Researcher: The target is a cyclin-dependent kinase from a bilaterian animal: MKHIPSNVKEKYEILGVIGEGSYGVVLKARKKDTNTTVAIKHFKQSPGYCTDMDIIERELKILQSLRFVNVVELIEWFRDKKQCFLIFEYVEWNMLQVLQEHPDGLPLEQVRQLSYQLFSAIHWCHTHEIIHRDIKPENLLISKNFILKLCDFGFARFCNTQTSADYYTDYVATRWYRSPELLIGYV

The starting design is this 66-residue minibinder: SSYKELIKILAELYSKVKNPKQEIPEGVMIDFFISEGGMDEEEAKEFYKEFLEEYKKKKEERKKKQ

Predicted starting complex, target first:
Amino acid sequence: MKHIPSNVKEKYEILGVIGEGSYGVVLKARKKDTNTTVAIKHFKQSPGYCTDMDIIERELKILQSLRFVNVVELIEWFRDKKQCFLIFEYVEWNMLQVLQEHPDGLPLEQVRQLSYQLFSAIHWCHTHEIIHRDIKPENLLISKNFILKLCDFGFARFCNTQTSADYYTDYVATRWYRSPELLIGYV
Amino acid sequence: SSYKELIKILAELYSKVKNPKQEIPEGVMIDFFISEGGMDEEEAKEFYKEFLEEYKKKKEERKKKQ
Repeated sequence: MKHIPSNVKEKYEILGVIGEGSYGVVLKARKKDTNTTVAIKHFKQSPGYCTDMDIIERELKILQSLRFVNVVELIEWFRDKKQCFLIFEYVEWNMLQVLQEHPDGLPLEQVRQLSYQLFSAIHWCHTHEIIHRDIKPENLLISKNFILKLCDFGFARFCNTQTSADYYTDYVATRWYRSPELLIGYV
Repeated sequence: SSYKELIKILAELYSKVKNPKQEIPEGVMIDFFISEGGMDEEEAKEFYKEFLEEYKKKKEERKKKQ
């Protein structure tokens, strides 16, 4: 956290670390001008972090194209030679946490609404020819109003049926979600 | 793969429905996969079979932890 540049600190007050991974860290912060909470995904090239700037650039391009209620919103970003900061809307929980915080379970209607939103998020990505490839409970953020938000597009790719290693899995998922009738509004 | 992970997530979520006696009919789930999952009938039936297998595993795991 001592490596945060002044242009980021001018806009954002860092409140703490809320996640870590091979790429770097996720920070909770407050946007000073609006007093709103954000999440900051901090990528850095240093010992202990495996960061590829081409992957970061791909994630940025994908997120800029995927504005949707069920996809985490990218607010802005900052980059220099060694680091990249992606600023996202803050979402209180992920699905793993929601399931842990409800040991007696959830009402069926909430389960159905979360399931519907999961399909909606995946469908939206596929209509933009993007396959997320890392769908797991930790990447399904849940807001206080039970709005599901798909996050972490670090493994996402544009649909490419010529890639042999992932061809059948990615092709089936893409084909499954690309029904024109569902895209046009029968959903 | 995203397909198998999606099945696991849905199975986990439905295994956590609050009322353990509240079952969701097979036809309701298949219709849901058709209407909201974008599947044709054959795809939805195959997806449901895999979903049901994972769902039963998750429910058994929940019983053992209780």

How does it sit?

Modeller: The structures and outcomes here come from a prediction model and may not reflect real binding. Residues numbered up to 66 are the binder's; higher numbers are the target's. The binder's first helix lays Leu6, Ile9, Leu10 and Leu13 along a hydrophobic surface including Met95, Leu114, Leu118 and Phe119. Lys16 and Lys18 form backbone hydrogen bonds with Leu106, while Phe32 and Phe33, on the second helix, cover Phe119.

Researcher: Can Lys16Arg, Ile24Leu and Met39Phe be regarded as beneficial?

Modeller: No, they are predicted to be inconsequential, so the starting design remains the working design. Arg16 adds a hydrogen bond to Leu99's backbone, but Arg62 loses one to Asp104's. In the loops, position 39 gives up Trp176 and position 24 stays unengaged. Gains and losses may cancel.

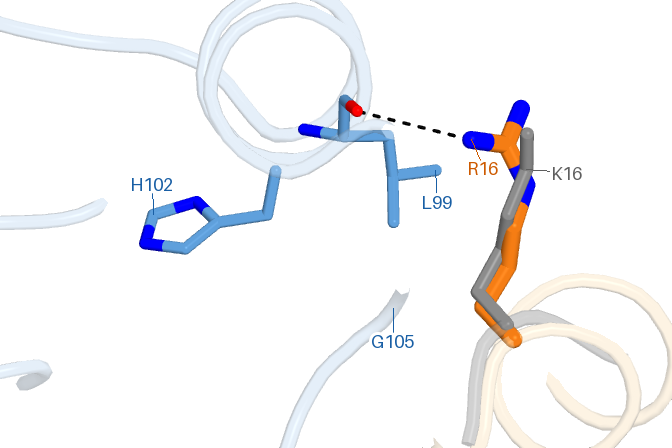
Lys16Arg near Leu99, His102 and Gly105, with the old side chain gray, the new orange and target residues blue. Here and below, any dashes link polar atoms that lie close in one sampled model; the text goes by what most predictions agree on, which may be fewer bonds.

Researcher: What are Ser2Thr and Lys16Tyr likely to do to binding?

Modeller: Likely enhance it, and this candidate becomes the working design. Ser2 only grazes Arg133 and Ile135, whereas Thr2 rests against Ile122 and His126, perhaps helped by its extra methyl group. Tyr16 keeps lysine's contacts with Leu99 and Leu106. Neither edit can be credited alone.

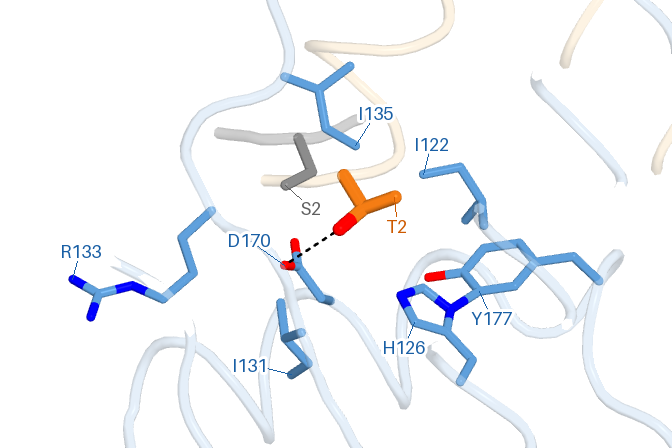
Ser2Thr near Ile122, His126, Arg133 and Ile135.

Researcher: Any binding benefit from Leu10Lys and Glu36Ser?

Modeller: None; they are a large predicted liability. Lys10 trades Ser115 for Trp176, and Ser36, on the second helix, loses Tyr116. The binder shifts and Phe32 comes away from its patch. A charge beside Phe119 probably suits this oily surface poorly.

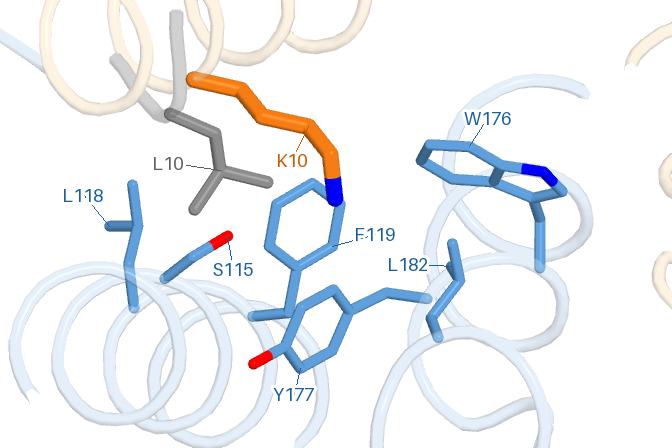
Leu10Lys near Ser115, Phe119 and Trp176.

Researcher: Do Thr2Arg, Val17Glu and Lys18Met leave the target bound more firmly?

Modeller: No, far less firmly in the prediction. Arg2 loses Ile122 and His126, and in the loop Glu17 loses Val111. Met18 gains Leu106 and Pro107 contacts, but the binder moves. Replacing small side chains with charged ones may unseat both ends of the first helix.

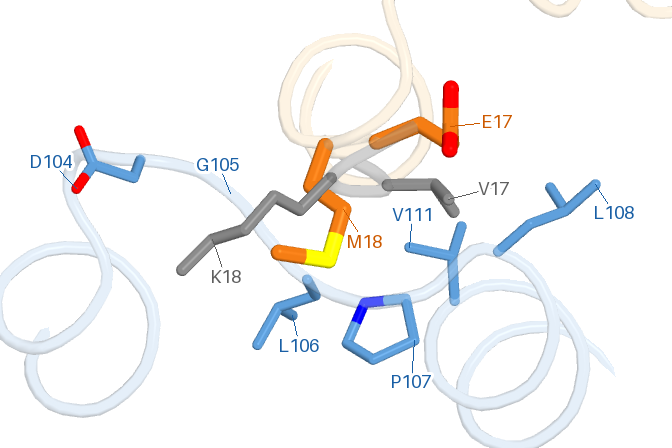
Lys18Met and Val17Glu near Leu106, Pro107, Leu108 and Val111.

Researcher: With Phe32Met and Arg62His, does the binder hold on any differently?

Modeller: Yes, it is expected to lose hold. Met32 retains Ser115, Tyr116 and Phe119 but not Arg112, and His62, on the third helix, drops arginine's hydrogen bond to Pro103's backbone. Flexible methionine may fill the patch less well than a flat ring.

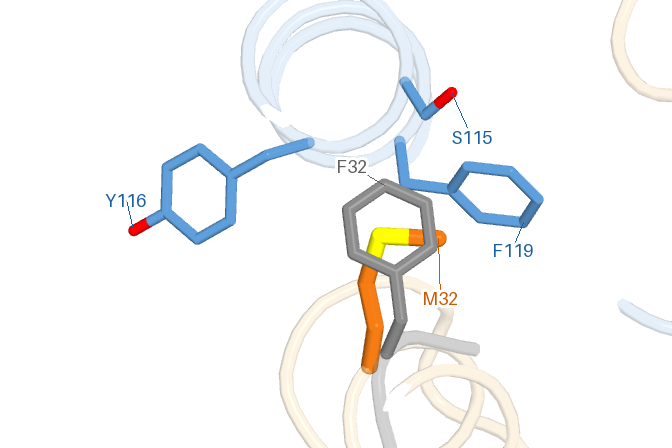
Phe32Met near Ser115, Tyr116 and Phe119, with the old binder laid onto the new pose.

Researcher: How should Leu13Met, Lys18Leu and Phe47Tyr rank against the working design?

Modeller: Below it, as modelled. Met13 adds Ser115, Leu18 adds Leu106 and Pro107, and position 47 stays unengaged. However, Ile9 loses Met95 and Phe33 loses Phe119, so the new contacts may come at the expense of existing packing.

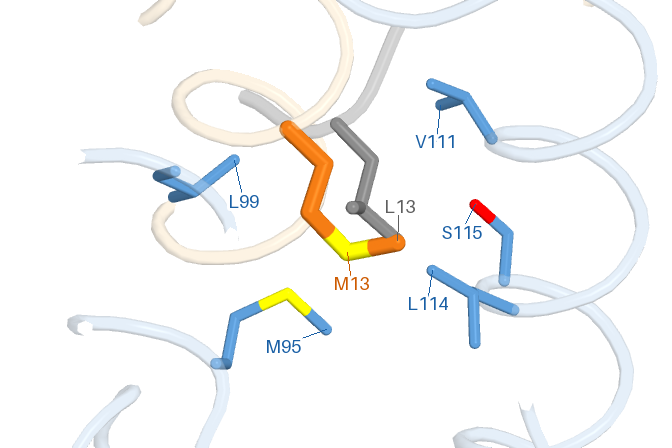
Leu13Met near Met95, Leu114 and Ser115.

Researcher: Would Val17Asn with Phe32Met help engage the target?

Modeller: No, the pair is predicted to be detrimental. Polar Asn17 keeps Leu108 but loses Val111, and Met32 again lacks Arg112. Both candidates with Met32 fare worse, which casts suspicion on it without isolating it.

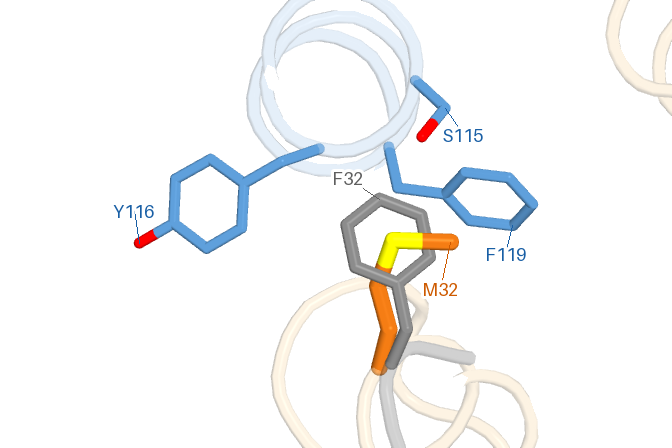
Phe32Met beside Ser115, Tyr116 and Phe119, with the old binder overlaid on the new pose.

Researcher: What is the likely effect of Leu6Val, Ile9Arg and Arg62Trp?

Modeller: Binding likely diminishes sharply, and the binder cannot be placed reliably. In the working design, Leu6 meets Leu118 and Ile122, while Ile9 nestles among Met95, Leu118 and Leu140. Burying arginine there is plausibly costly, though valine's shorter reach or losing Arg62's hydrogen bond could contribute.

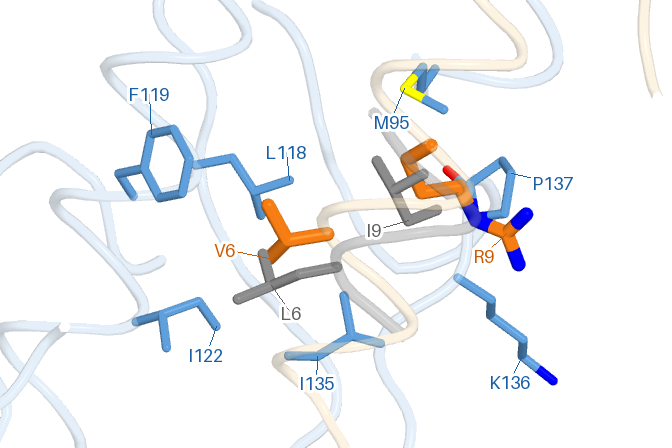
Ile9Arg and Leu6Val near Met95, Leu118 and Ile122, with the variant laid onto the earlier pose.

Researcher: Is anything gained from Tyr3Arg, Ile9Val and Tyr14Phe?

Modeller: Yes, a predicted benefit, and this becomes the working design. Val9 keeps Met95, Leu118 and Leu140, exchanging Pro137 for Ile135, and Glu5 gains Asp134. Phe14 still touches Val111, while Arg3 merely brushes Tyr177, where tyrosine had no lasting contact. A smaller residue at 9 may seat the helix better, but the contacts don't single out a cause.

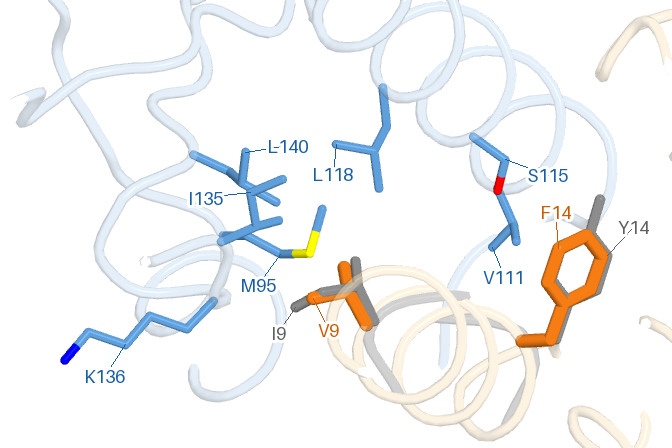
Ile9Val and Tyr14Phe near Met95, Val111, Leu118 and Ile135.

Researcher: Is the target held more firmly with Val9Pro, Tyr16Thr and Phe32Glu?

Modeller: No, the computed hold is far weaker. Pro9 retains only Ile135, and proline, lacking a backbone NH, probably distorts the helix. Thr16 preserves tyrosine's contacts. Glu32 forms a salt bridge with Arg112 and a hydrogen bond with Ser115, but abandons Phe119, and the binder shifts.

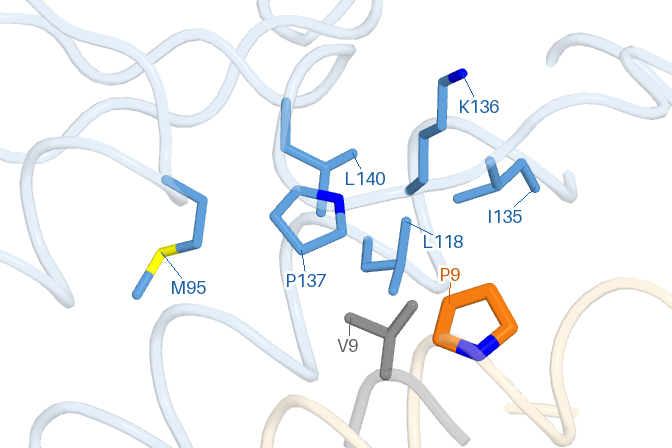
Val9Pro near Met95, Leu118, Ile135 and Leu140.

Researcher: Does swapping in Val9Phe and Leu13Thr change the grip?

Modeller: Yes, it is predicted to loosen. Phe9 loses Ile135 and Lys136, and Thr13 loses Met95 and Leu114, keeping Val111. The ring may be too bulky for its pocket, and threonine too short and polar to replace leucine.

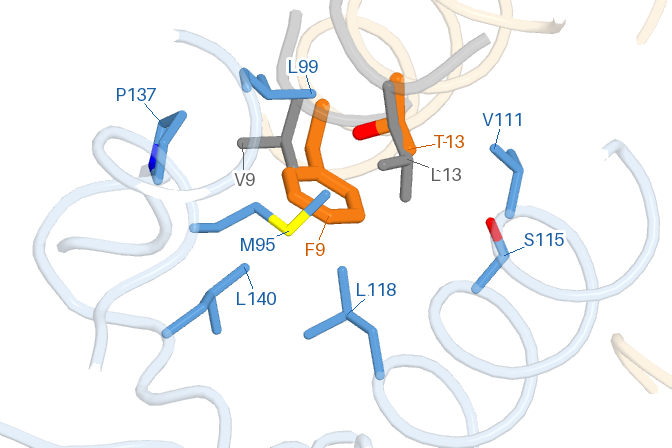
Val9Phe and Leu13Thr near Met95, Val111 and Leu118.

Researcher: Where does a candidate with Phe14Ile, Gly37Trp and Glu43Trp rank?

Modeller: Far below the working design in predicted binding. Ile14 only skims Val111. Where the old residues hardly reach the target, Trp37 meets Tyr116 and Phe119, and Trp43 meets Val172 and Arg175. Yet the binder moves, and Leu10 and Phe32 lose Ser115, suggesting that the large rings pry it from its seat.

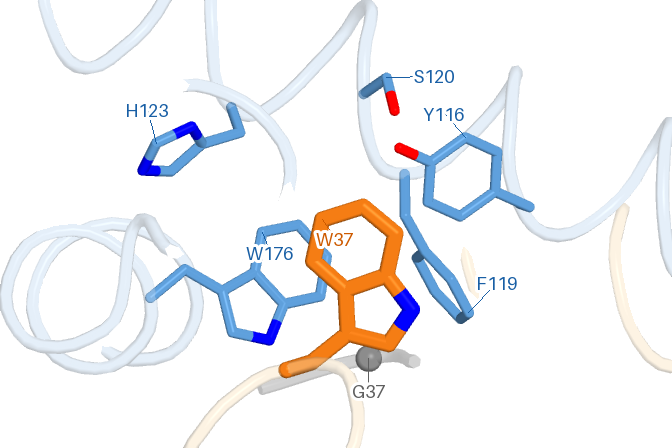
Gly37Trp near Tyr116, Phe119 and Trp176.

Researcher: Are Val17Asn and Asp40Arg beneficial?

Modeller: No, they make little predicted difference, so the working design stays. Asn17 again loses Val111. Loop position 40, previously unengaged, now forms a salt bridge with Asp170 and touches Tyr171 as the binder shifts. That may offset the loss, or Val17 may be dispensable.

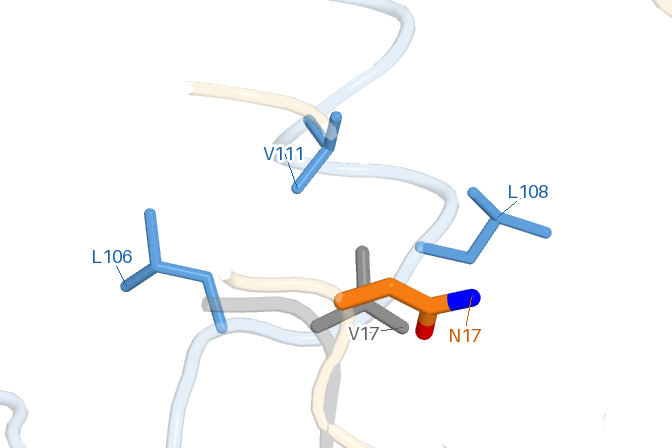
Val17Asn near Leu106, Leu108 and Val111.

Researcher: What would Phe33Leu and Phe47Val do to binding?

Modeller: Likely diminish it. Leu33 scarcely reaches Phe119, Val47 on the third helix loses Tyr177, and Met39 also leaves Phe119. The smaller side chains seem unable to span the gaps to these aromatic target residues.

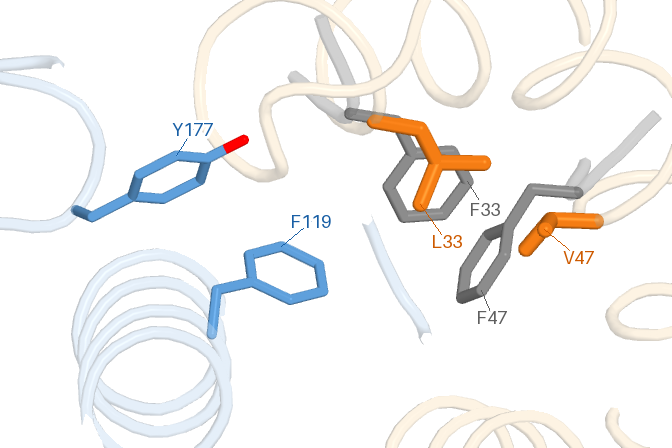
Phe33Leu and Phe47Val near Phe119 and Tyr177.

Researcher: Any benefit from Val9Tyr, Val17Thr and Gly38Tyr?

Modeller: None; the predicted penalty is large, and no dependable placement emerges. Tyrosine may overfill the hydrophobic pocket that holds Val9. Thr17 brings a hydroxyl to the position facing Leu108 and Val111, and Tyr38 adds bulk where glycine grazes Trp176, so the blame remains uncertain.

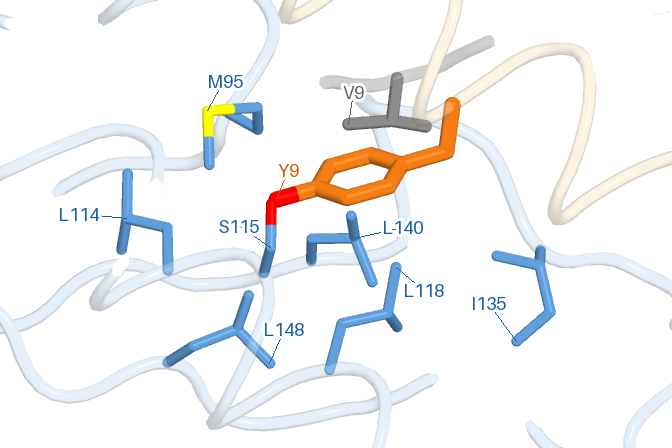
Val9Tyr near Met95, Leu118, Ile135 and Leu140.

Researcher: Do Glu5Ile, Leu6Asn and Phe47Ala make binding firmer?

Modeller: No, it is expected to be far weaker. Ile5 loses glutamate's contacts with Arg133, Asp134 and Ile135, including a hydrogen bond to Ile135's backbone. Asn6 bonds to that backbone instead but gives up Leu118, Phe119 and Ile122, and Ala47 loses Tyr177. The binder shifts, suggesting that a hydrogen bond cannot replace this hydrophobic packing.

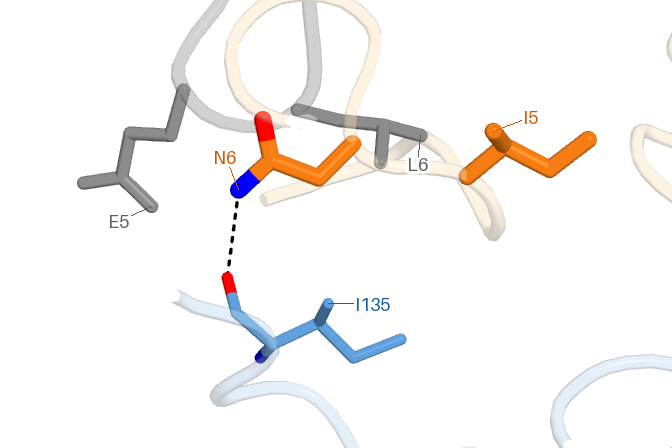
Leu6Asn and Glu5Ile near Ile135, with the old binder laid onto the new pose.

Researcher: Which design comes out best?

Modeller: The one carrying Ser2Thr, Tyr3Arg, Ile9Val, Tyr14Phe and Lys16Tyr. It has a confidently modelled interface and far better predicted binding than the start.

Its sequence is: STRKELIKVLAELFSYVKNPKQEIPEGVMIDFFISEGGMDEEEAKEFYKEFLEEYKKKKEERKKKQ

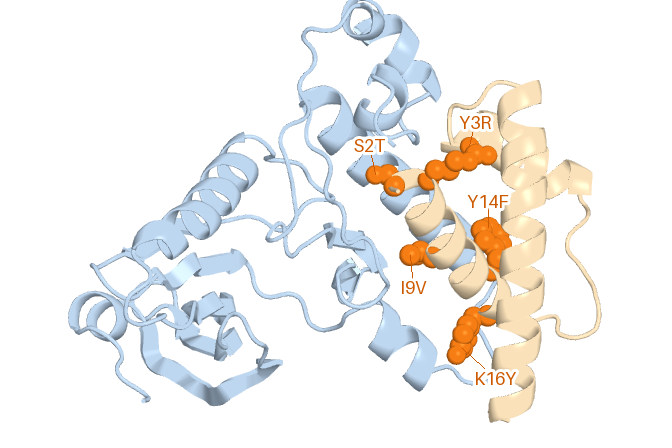
The whole final complex, with the target pale blue, the binder pale orange and side chains that differ from the start as orange spheres.

Researcher: What does this target want from a binder?

Modeller: The predictions favor a first helix with a closely fitting aliphatic face: leucine at 6, 10 and 13, and compact valine at 9. Thr2 and Glu5 suit its beginning, while Phe14 and Val17 meet the target's Val111. Positions 16 and 18 supply backbone hydrogen bonds to Leu106 that survive several side-chain changes. Phenylalanines at 32, 33 and 47 are favored against the target's Phe119 and Tyr177.

Since the edits come in groups, each preference is an inference. The predictions argue against charge or polarity on the helix's hydrophobic face, proline or aromatic rings at 9, shrinking those phenylalanines, and bulky additions at 37, 38 and 43. New contacts appear to help little when they displace the central packing.